The target is a bacterial MoaD family protein, one of a group of small sulfur carriers with a ubiquitin-like fold. The site of interest takes in part of its beta sheet, the neighbouring loops and short helices, and the start of its C-terminal tail. The binder is a nanobody (VHH), and both chains are numbered sequentially as shown, with no antibody scheme.

Target sequence: MSIKVRIPHTLRRLTGEQEVIELNAATVADAVDAMHARYNGIRERIMDKTGHIRGSVLVFVNEEDIRFLQNESTPLKDGDEISIVPAYAGG

Starting nanobody: EVQLVESGGGLVQAGGSLRLSCAASGSISSNYVMGWYRQAPGKQRVVVASISSSGKIRYSNSVKGRFTISRDNAKNTVYLQMNSLKPEDTAVYYCWLAQIDKGAYWGQGTQVTVSS

Backbone model:
């Protein structure tokens, strides 16, 4: 599946300042693996040691939070956009 | 910066209804998702419902058919209509807003207590 990943500003130094990257992946977990193969260190910024998305990060597929879907196993289609979103305290 | 203010929580008997509101203020991008999560005492937080700026809606399985999320774009406000409430719905309900290109924010929460 040919998909896009939108990289938050806080991670762009790992992707050479690229805001959006393209890669092939069948699931969200596969997309993270593909990113890590290209950009050393990026998996640890997105996932914990057990392979789950870190609590400090939200992940969306086409504006849908994967926690409503299948989490890391969420399947991807051609043209899907993954967004990596850091979480902040609201005030 | 974004600030979120929840309201509408309270004490209600099982079978009753409540309507939560979450007003967002500050610098809000045009591409966002708003929603609710809840946390019962001693439990992990779980997602409840979300609505995107383009109108995509999701519910957790535990609330489908009982809760309805909606938004008023002119006020940057989302609502959660909670019907057929059960004691299991007792929790602090937190509003959240994720700006897809910037980051996500959380409110301070509003208590919902459903008595049997």
């Amino acid at each position: 599946m040919s998909i896009k990943v939108r990289i938050p500003h806080t991670l762009r130094r790992l992707t050479g300042e690229q805001e959006v990257i393209e890669l092939n992946a069948a699931t969200v977990a596969d997309a993270v693996d593909a990113m890590h193969a290209r950009y050393n260190g990026i998996r640890e910024r997105i996932m914990d040691k057990t392979g789950h998305i870190r609590g400090s990060v939200l992940v969306f597929v086409n504006e849908e939070d994967i926690r409503f879907l299948q989490n890391e196993s969420t399947p991807l289609k051609d043209g899907d956009e993954i967004s990596i979103v850091p979480a902040y305290a609201g005030g | 910066e974004v600030q979120l203010v929840e309201s509408g929580g309270g004490l209600v008997q099982a079978g009753g209804s409540l309507r939560l509101s979450c007003a967002a203020s500050g610098s809000i991008s045009s591409n966002y998702v708003m929603g609710w999560y809840r946390q019962a005492p001693g439990k992990q937080r779980v997602v409840v419902a979300s609505i995107s700026s383009s109108g995509k809606i999701r519910y957790s399985n535990s609330v489908k058919g009982r809760f309805t999320i909606s938004r008023d774009n002119a006020k940057n406000t989302v609502y959660l209509q909670m019907n057929s409430l059960k004691p299991e719905d007792t929790a602090v309900y937190y509003c959240w807003l994720a700006q897809i290109d910037k980051g996500a924010y959380w409110g301070q929460g509003t208590q919902v207590t459903v008595s049997s």

All structures and outcomes here are computed predictions, with no experiment behind them. Each trial mutates the working design, meaning the best nanobody so far.

## Trial 1: p.Asn31Tyr and p.Val33Asn

Both positions are in CDR1. Asn31 only grazes target Glu63, while Val33 rests against target Phe60 and Glu63. If I had to sum up the prediction in a word, it'd be worse, so the starting design stays.

Tyr31 finds no lasting partner, and Asn33 hydrogen-bonds to the target's Glu63 backbone but leaves its Phe60. Giving up that nonpolar contact may be the cost, though the mutations aren't separated.

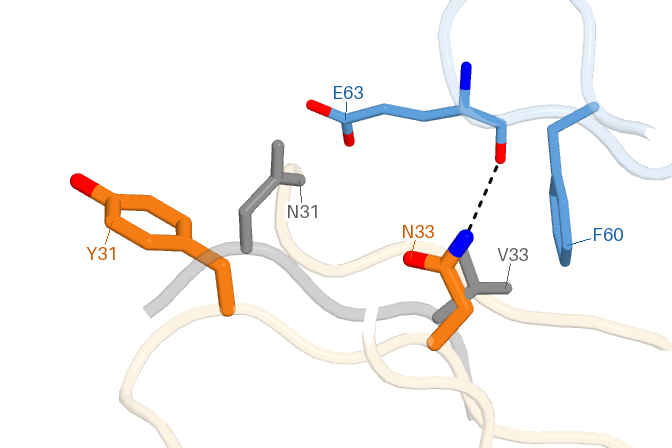
p.Val33Asn and p.Asn31Tyr near target Phe60 and Glu63, with old side chains gray, new ones orange and target residues blue. Each close-up shows one of several predicted models, with close polar atoms joined by dashes; the description keeps to bonds found in a majority of the models.

## Trial 2: p.Ser53Arg

Ser53 in CDR2 has only a marginal contact with target Glu63. If this mutation is tested, the prediction has it coming out about level with the working design, and it isn't kept.

The arginine is just as peripheral. A positive charge near an acid sounds attractive, but no salt bridge forms.

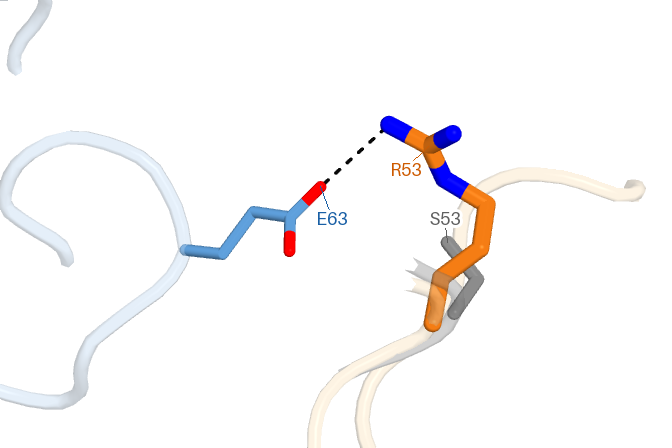
p.Ser53Arg beside target Glu63.

## Trial 3: p.Arg58Ala

Arg58 in CDR2 forms a salt bridge with target Glu64 and leans on target Phe68 and Leu69. Next to the working design, the variant is predicted to bind better, and it takes over.

Ala58 touches target Glu64 and Phe68. The binder's Lys56 picks up the salt bridge, and its Ile100 reaches target Ser83. My guess is that the bulky arginine is dispensable because lysine can pair with the same acid.

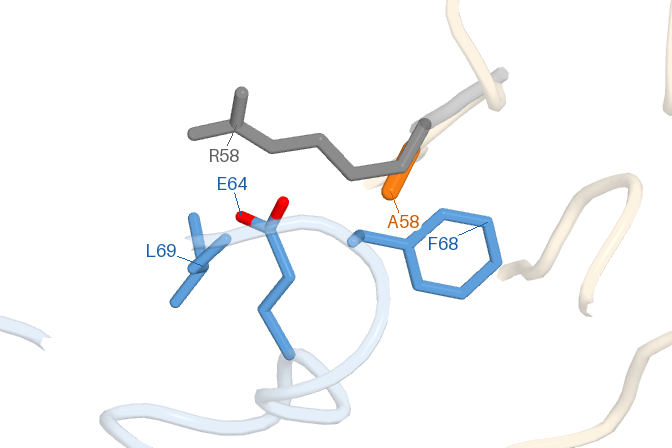
p.Arg58Ala with target Glu64, Phe68 and Leu69.

## Trial 4: p.Ser50Ile and p.Ala104Gln

Ser50 in CDR2 sits against target Phe68. Ala104 in CDR3 touches target Leu58 and Ala87, and pairs backbone to backbone with target Pro86 and Tyr88. The computed verdict is strongly detrimental, so the pair is dropped.

The nanobody shifts. Ile50 contacts target Arg67 and Phe68, while the binder's framework Val47 loses both. Gln104 bonds to the target's Pro86 and Ala87 backbone in place of the old pairing. Either larger side chain could be forcing the move.

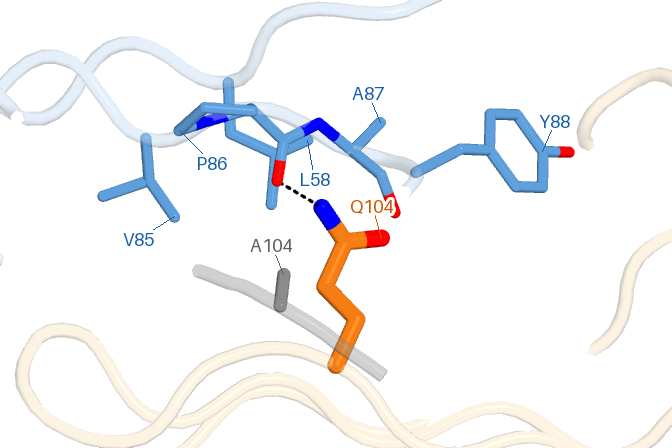
p.Ala104Gln with target Leu58, Val85, Pro86, Ala87 and Tyr88.

## Trial 5: p.Ser50Val and p.Tyr105Phe

Ser50 lies on target Phe68, and Tyr105 in CDR3 just brushes target Tyr88. My short summary of the prediction is much worse, and neither mutation stays.

Phe105 has no stable contact. Val50 does what isoleucine did: it meets target Arg67 and Phe68, the pose moves, and the binder's Val47 comes away. That repetition points to crowding at position 50.

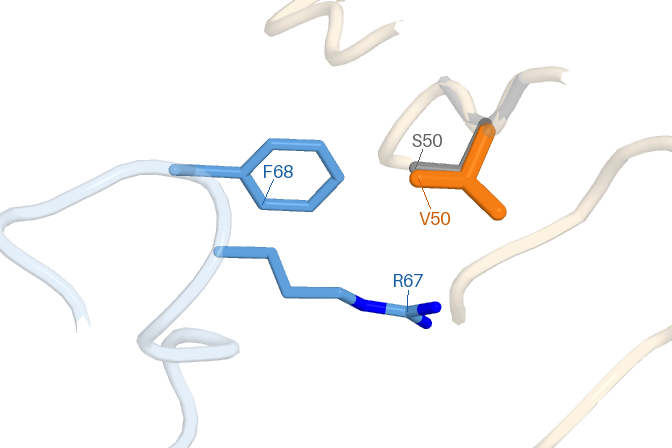
p.Ser50Val with target Arg67 and Phe68, the old binder overlaid on the new pose.

## Trial 6: p.Ser52Asn and p.Tyr59Arg

In CDR2, Ser52 touches and hydrogen-bonds to target Glu63, while Tyr59 hardly reaches target Phe68. This pair is expected to finish behind the working design, which stands.

Arg59 remains marginal, and Asn52 keeps the contact without the hydrogen bond. The binder's Ser53 now bonds to target Glu63, but its Ser54 and Lys56 lose their bonds to target Glu63 and Asn62, respectively. The longer asparagine may be unsettling the loop.

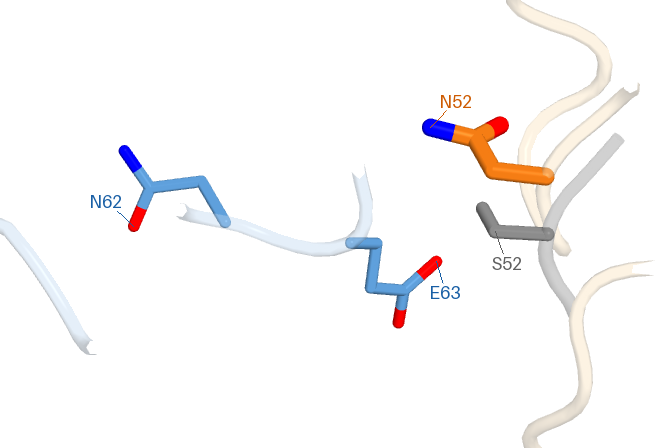
p.Ser52Asn with target Asn62 and Glu63.

## Trial 7: p.Ser52Ala and p.Lys102Phe

Ser52 hydrogen-bonds to target Glu63, and Lys102 in CDR3 skims target Pro8 and Pro86. Compared with the working design, this variant has better predicted binding, and both mutations carry forward.

Ala52 still touches target Glu63, without the hydrogen bond. Phe102 settles against target His9, and the binder's Asp101 gains a backbone hydrogen bond with that histidine and a salt bridge to target Arg12. A better-seated CDR3 is a plausible explanation, but neither mutation is tried alone.

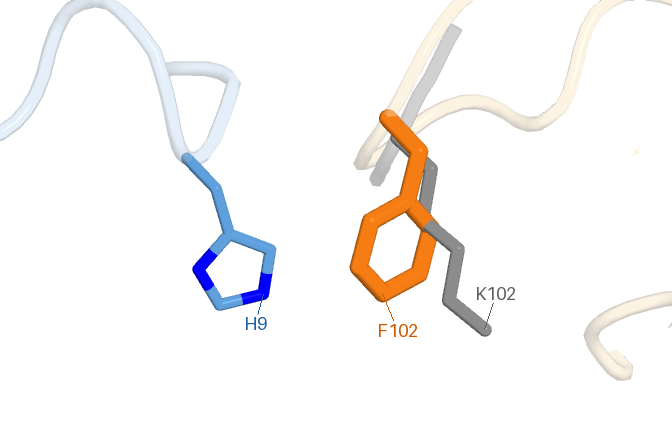
p.Lys102Phe with target His9.

## Trial 8: p.Ser50Asp

Here only Ser50, which contacts target Phe68, changes. The modelled verdict is heavily detrimental, and serine stays.

Asp50 keeps that contact but brings its negative charge close to target Glu64 and Asp65. Repulsion probably adds to the difficulty of fitting a larger side chain here.

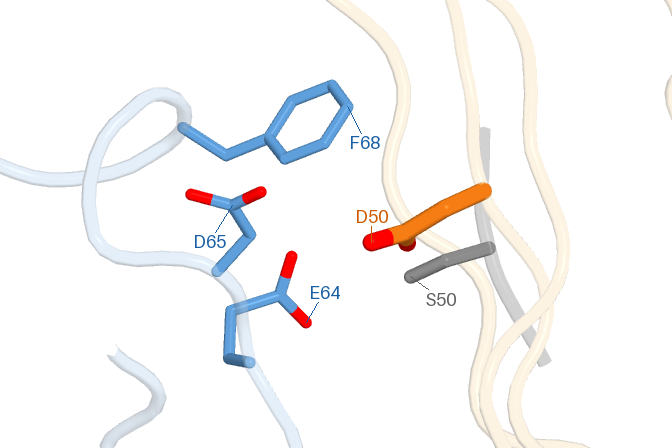
p.Ser50Asp with target Glu64, Asp65 and Phe68.

## Trial 9: p.Ser50Val and p.Ala52Asn

Ser50 and Ala52 rest on target Phe68 and Glu63, respectively. Put briefly, the prediction is far worse, so the working design is unchanged.

The pose shifts again, with Val50 meeting target Arg67 and Phe68 at the expense of the binder's Val47. Asn52 bonds to target Glu64 and touches target Phe68, while the binder's Ser54 loses its bond to target Glu63. The new contacts apparently can't make up for the displacement.

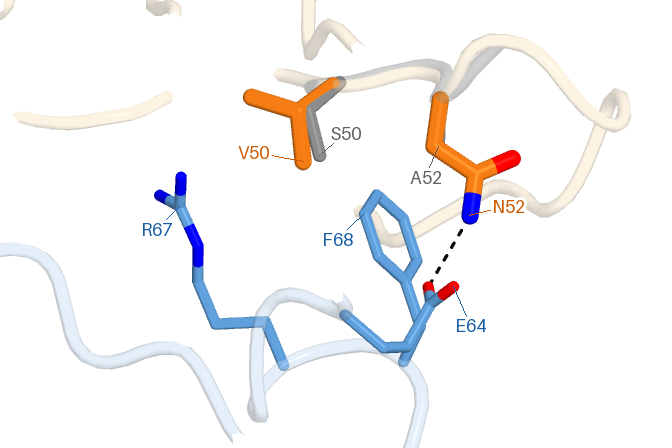
p.Ala52Asn and p.Ser50Val with target Glu64, Arg67 and Phe68, the old binder overlaid on the new pose.

## Trial 10: p.Phe102Tyr and p.Gly103Pro

Phe102 lies against target His9, and neighbouring Gly103 is in slight contact with target Val85, Pro86 and Ala89. The variant is predicted to land well behind the working design and is set aside.

Pro103 reaches target Tyr88, but Tyr102 leaves the histidine. The binder's Asp101 loses its backbone bond to target His9 and a salt bridge to target Arg6. Proline's constrained backbone may reshape CDR3, although tyrosine's added hydroxyl could also contribute.

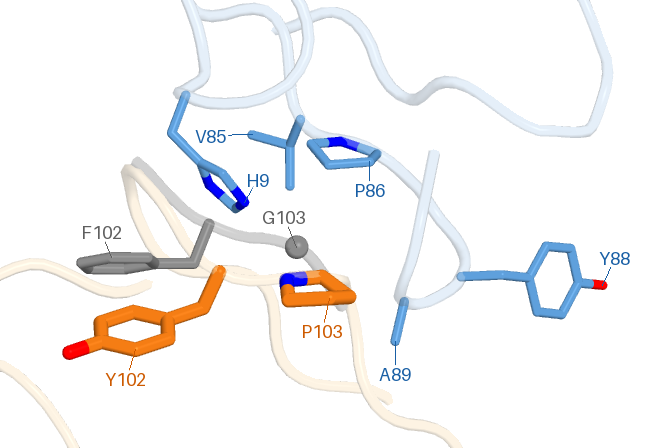
p.Gly103Pro and p.Phe102Tyr with target His9, Val85, Pro86, Tyr88 and Ala89.

## Trial 11: p.Ser50Lys and p.Tyr105Gly

Ser50 touches target Phe68, and Tyr105 now lies against target Ala89. Beside the working design, predicted binding is much poorer, and the pair is discarded.

No reliable binding pose emerges, so there are no contacts to interpret. Lysine might suit the nearby acids in charge, but it is probably too long. Losing the tyrosine ring could matter too.

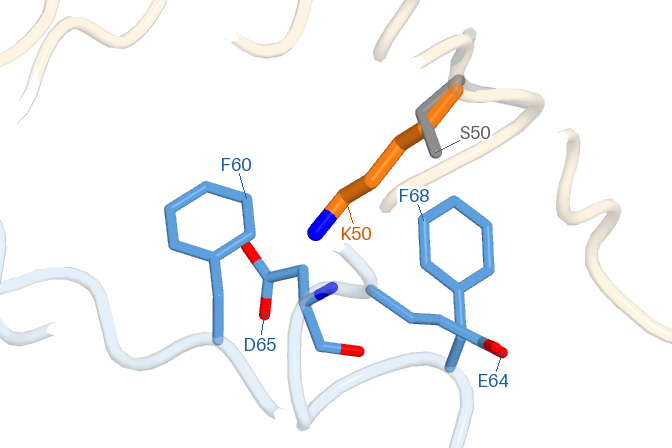
p.Ser50Lys overlaid on the earlier design's pose, with target Phe60, Glu64, Asp65 and Phe68.

## Trial 12: p.Ser50Lys and p.Tyr105Arg

The same two residues change, Ser50 at target Phe68 and Tyr105 at target Ala89. The predicted verdict is severely detrimental, and nothing carries forward.

Again the complex can't be modelled with confidence. Lys50 is the shared suspect, but both variants also remove Tyr105, so the blame stays uncertain.

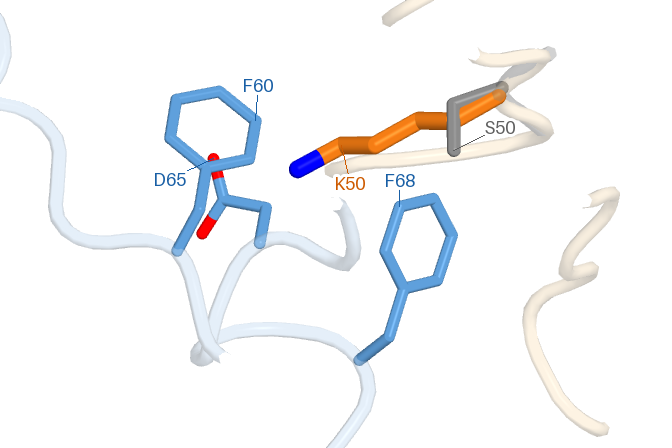
p.Ser50Lys overlaid on the earlier design's pose, with target Phe60, Asp65 and Phe68.

## Trial 13: p.Ser54Gly and p.Asp101His

Ser54 in CDR2 hydrogen-bonds to target Glu63. Asp101 in CDR3 forms salt bridges with target Arg6 and Arg12, plus the backbone bond to target His9. I'd sum up the computed result as much worse, so both original residues stay.

Gly54 drops out of the interface, and His101 merely rests against target Arg6. Polar anchors disappear from both loops, and either loss could hurt.

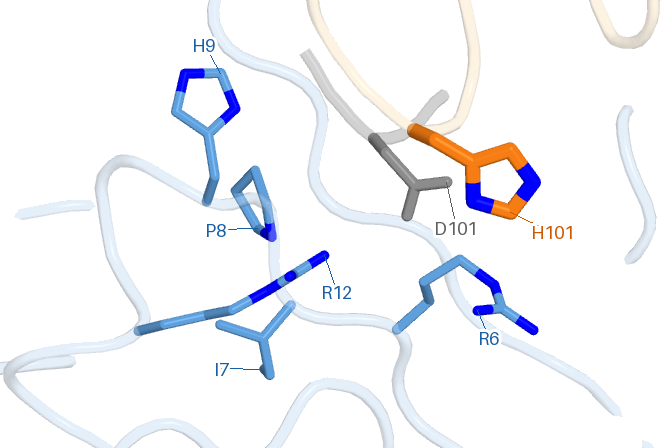
p.Asp101His with target Arg6, Ile7, Pro8, His9 and Arg12.

## Trial 14: p.Asp101Tyr

This time Asp101 changes alone, from its place by target Arg6, His9 and Arg12. Going by the prediction, it should trail the working design by a long way, and it isn't adopted.

Like histidine, tyrosine touches target Arg6 but supplies neither the salt bridges nor the backbone bond. The binder's Ile100 also leaves target Ser83. This basic patch seems to need a compact acid.

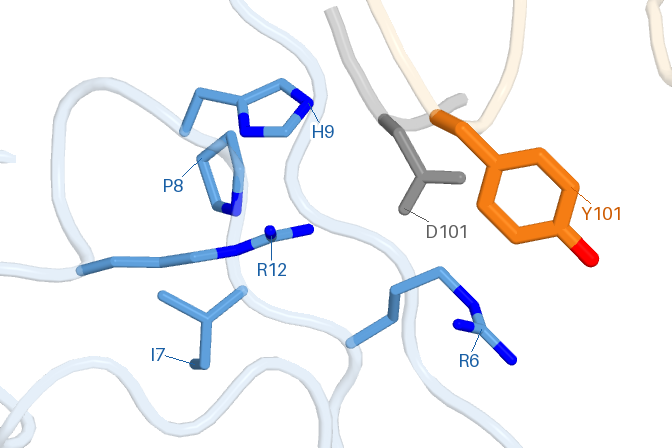
p.Asp101Tyr with target Arg6, Ile7, Pro8, His9 and Arg12.

## Trial 15: p.Ala52Lys and p.Ala104Ser

Ala52 contacts target Glu63. Ala104 touches target Ala87 and, in the working design, makes backbone bonds with target Pro86 and Ala89. The variant is expected to bind far less well, so both alanines remain.

There is no dependable pose to explain why. Lysine is much the bigger change, and crowding would fit the asparagine results at 52, but the serine can't be cleared.

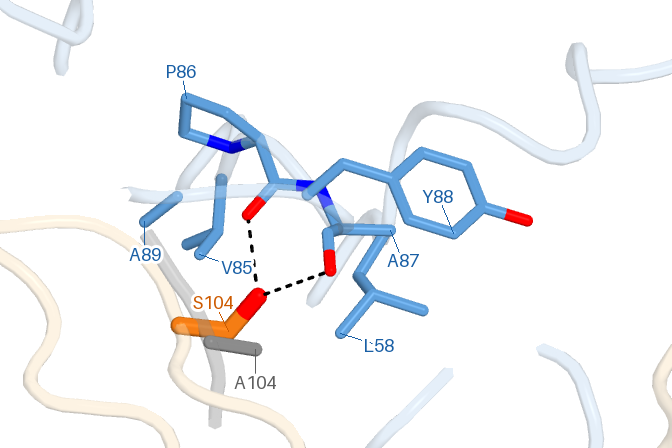
p.Ala104Ser with target Leu58, Val85, Pro86, Ala87, Tyr88 and Ala89.

## Trial 16: p.Val33Ile and p.Gly103Glu

Val33 sits on target Phe60 and Glu63, while Gly103 only skirts target Val85, Pro86 and Ala89. The computed verdict is beneficial, and the pair joins the working design.

Ile33 keeps valine's partners. Glu103 hydrogen-bonds to target His9 and lies against it and target Ala87 and Tyr88. The binder's Ala98 also gains target Val85, and its Ser60 gains target Phe68. Glutamate plausibly fills space that glycine left empty, though isoleucine may share the credit.

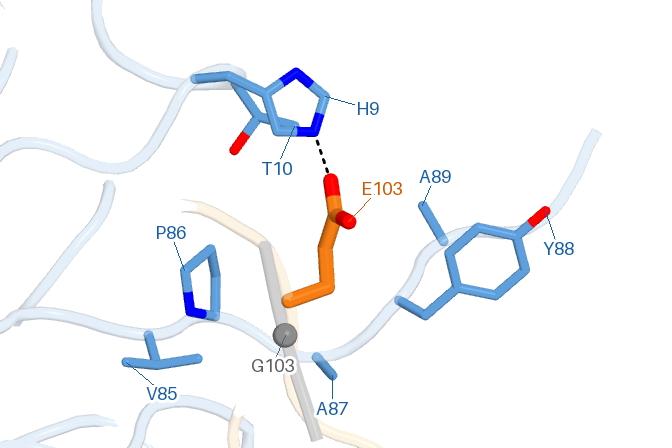
p.Gly103Glu with target His9, Thr10, Val85, Pro86, Ala87, Tyr88 and Ala89.

## The resulting design

The best design overall carries p.Val33Ile, p.Ser52Ala, p.Arg58Ala, p.Lys102Phe and p.Gly103Glu. It is predicted to bind far better than the starting nanobody, with a confidently modelled interface.

Final nanobody: EVQLVESGGGLVQAGGSLRLSCAASGSISSNYIMGWYRQAPGKQRVVVASIASSGKIAYSNSVKGRFTISRDNAKNTVYLQMNSLKPEDTAVYYCWLAQIDFEAYWGQGTQVTVSS

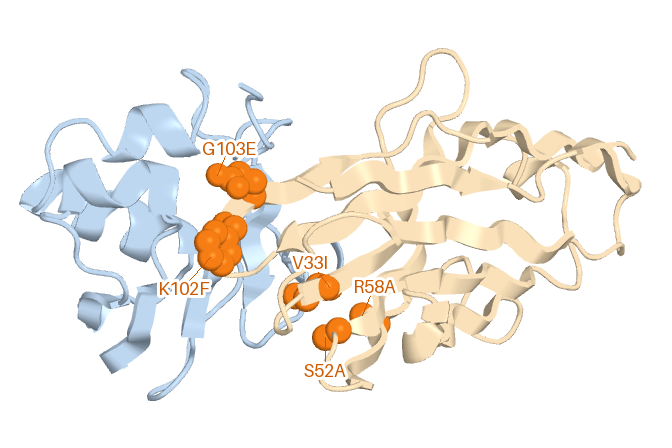
The final complex, with the target pale blue, the binder pale orange and side chains that differ from the start as orange spheres.

## What this target wants

Around target Phe60, the predictions favor nonpolar cover from binder Ile33, Trp96 and Ala98. Along the target's stretch from Glu63 to Phe68, they favor small binder residues: serine at 50 and alanine at 52 and 58. These appear to leave binder Val47 seated on target Arg67 and Phe68, while binder Ser54 and Lys56 supply hydrogen bonds.

In CDR3, they favor Asp101 facing target Arg6, with Phe102 and Glu103 around target His9. Binder Ala104 pairs with the backbone of the target's tail, supported by Tyr105 and Trp106.

The clearest things to avoid, each isolated by a single mutation, are aspartate at binder position 50 and tyrosine in place of Asp101. Paired mutations also argue, less directly, against other larger residues at 50, extra bulk at 52 or 104, a polar residue at 33 and proline at 103.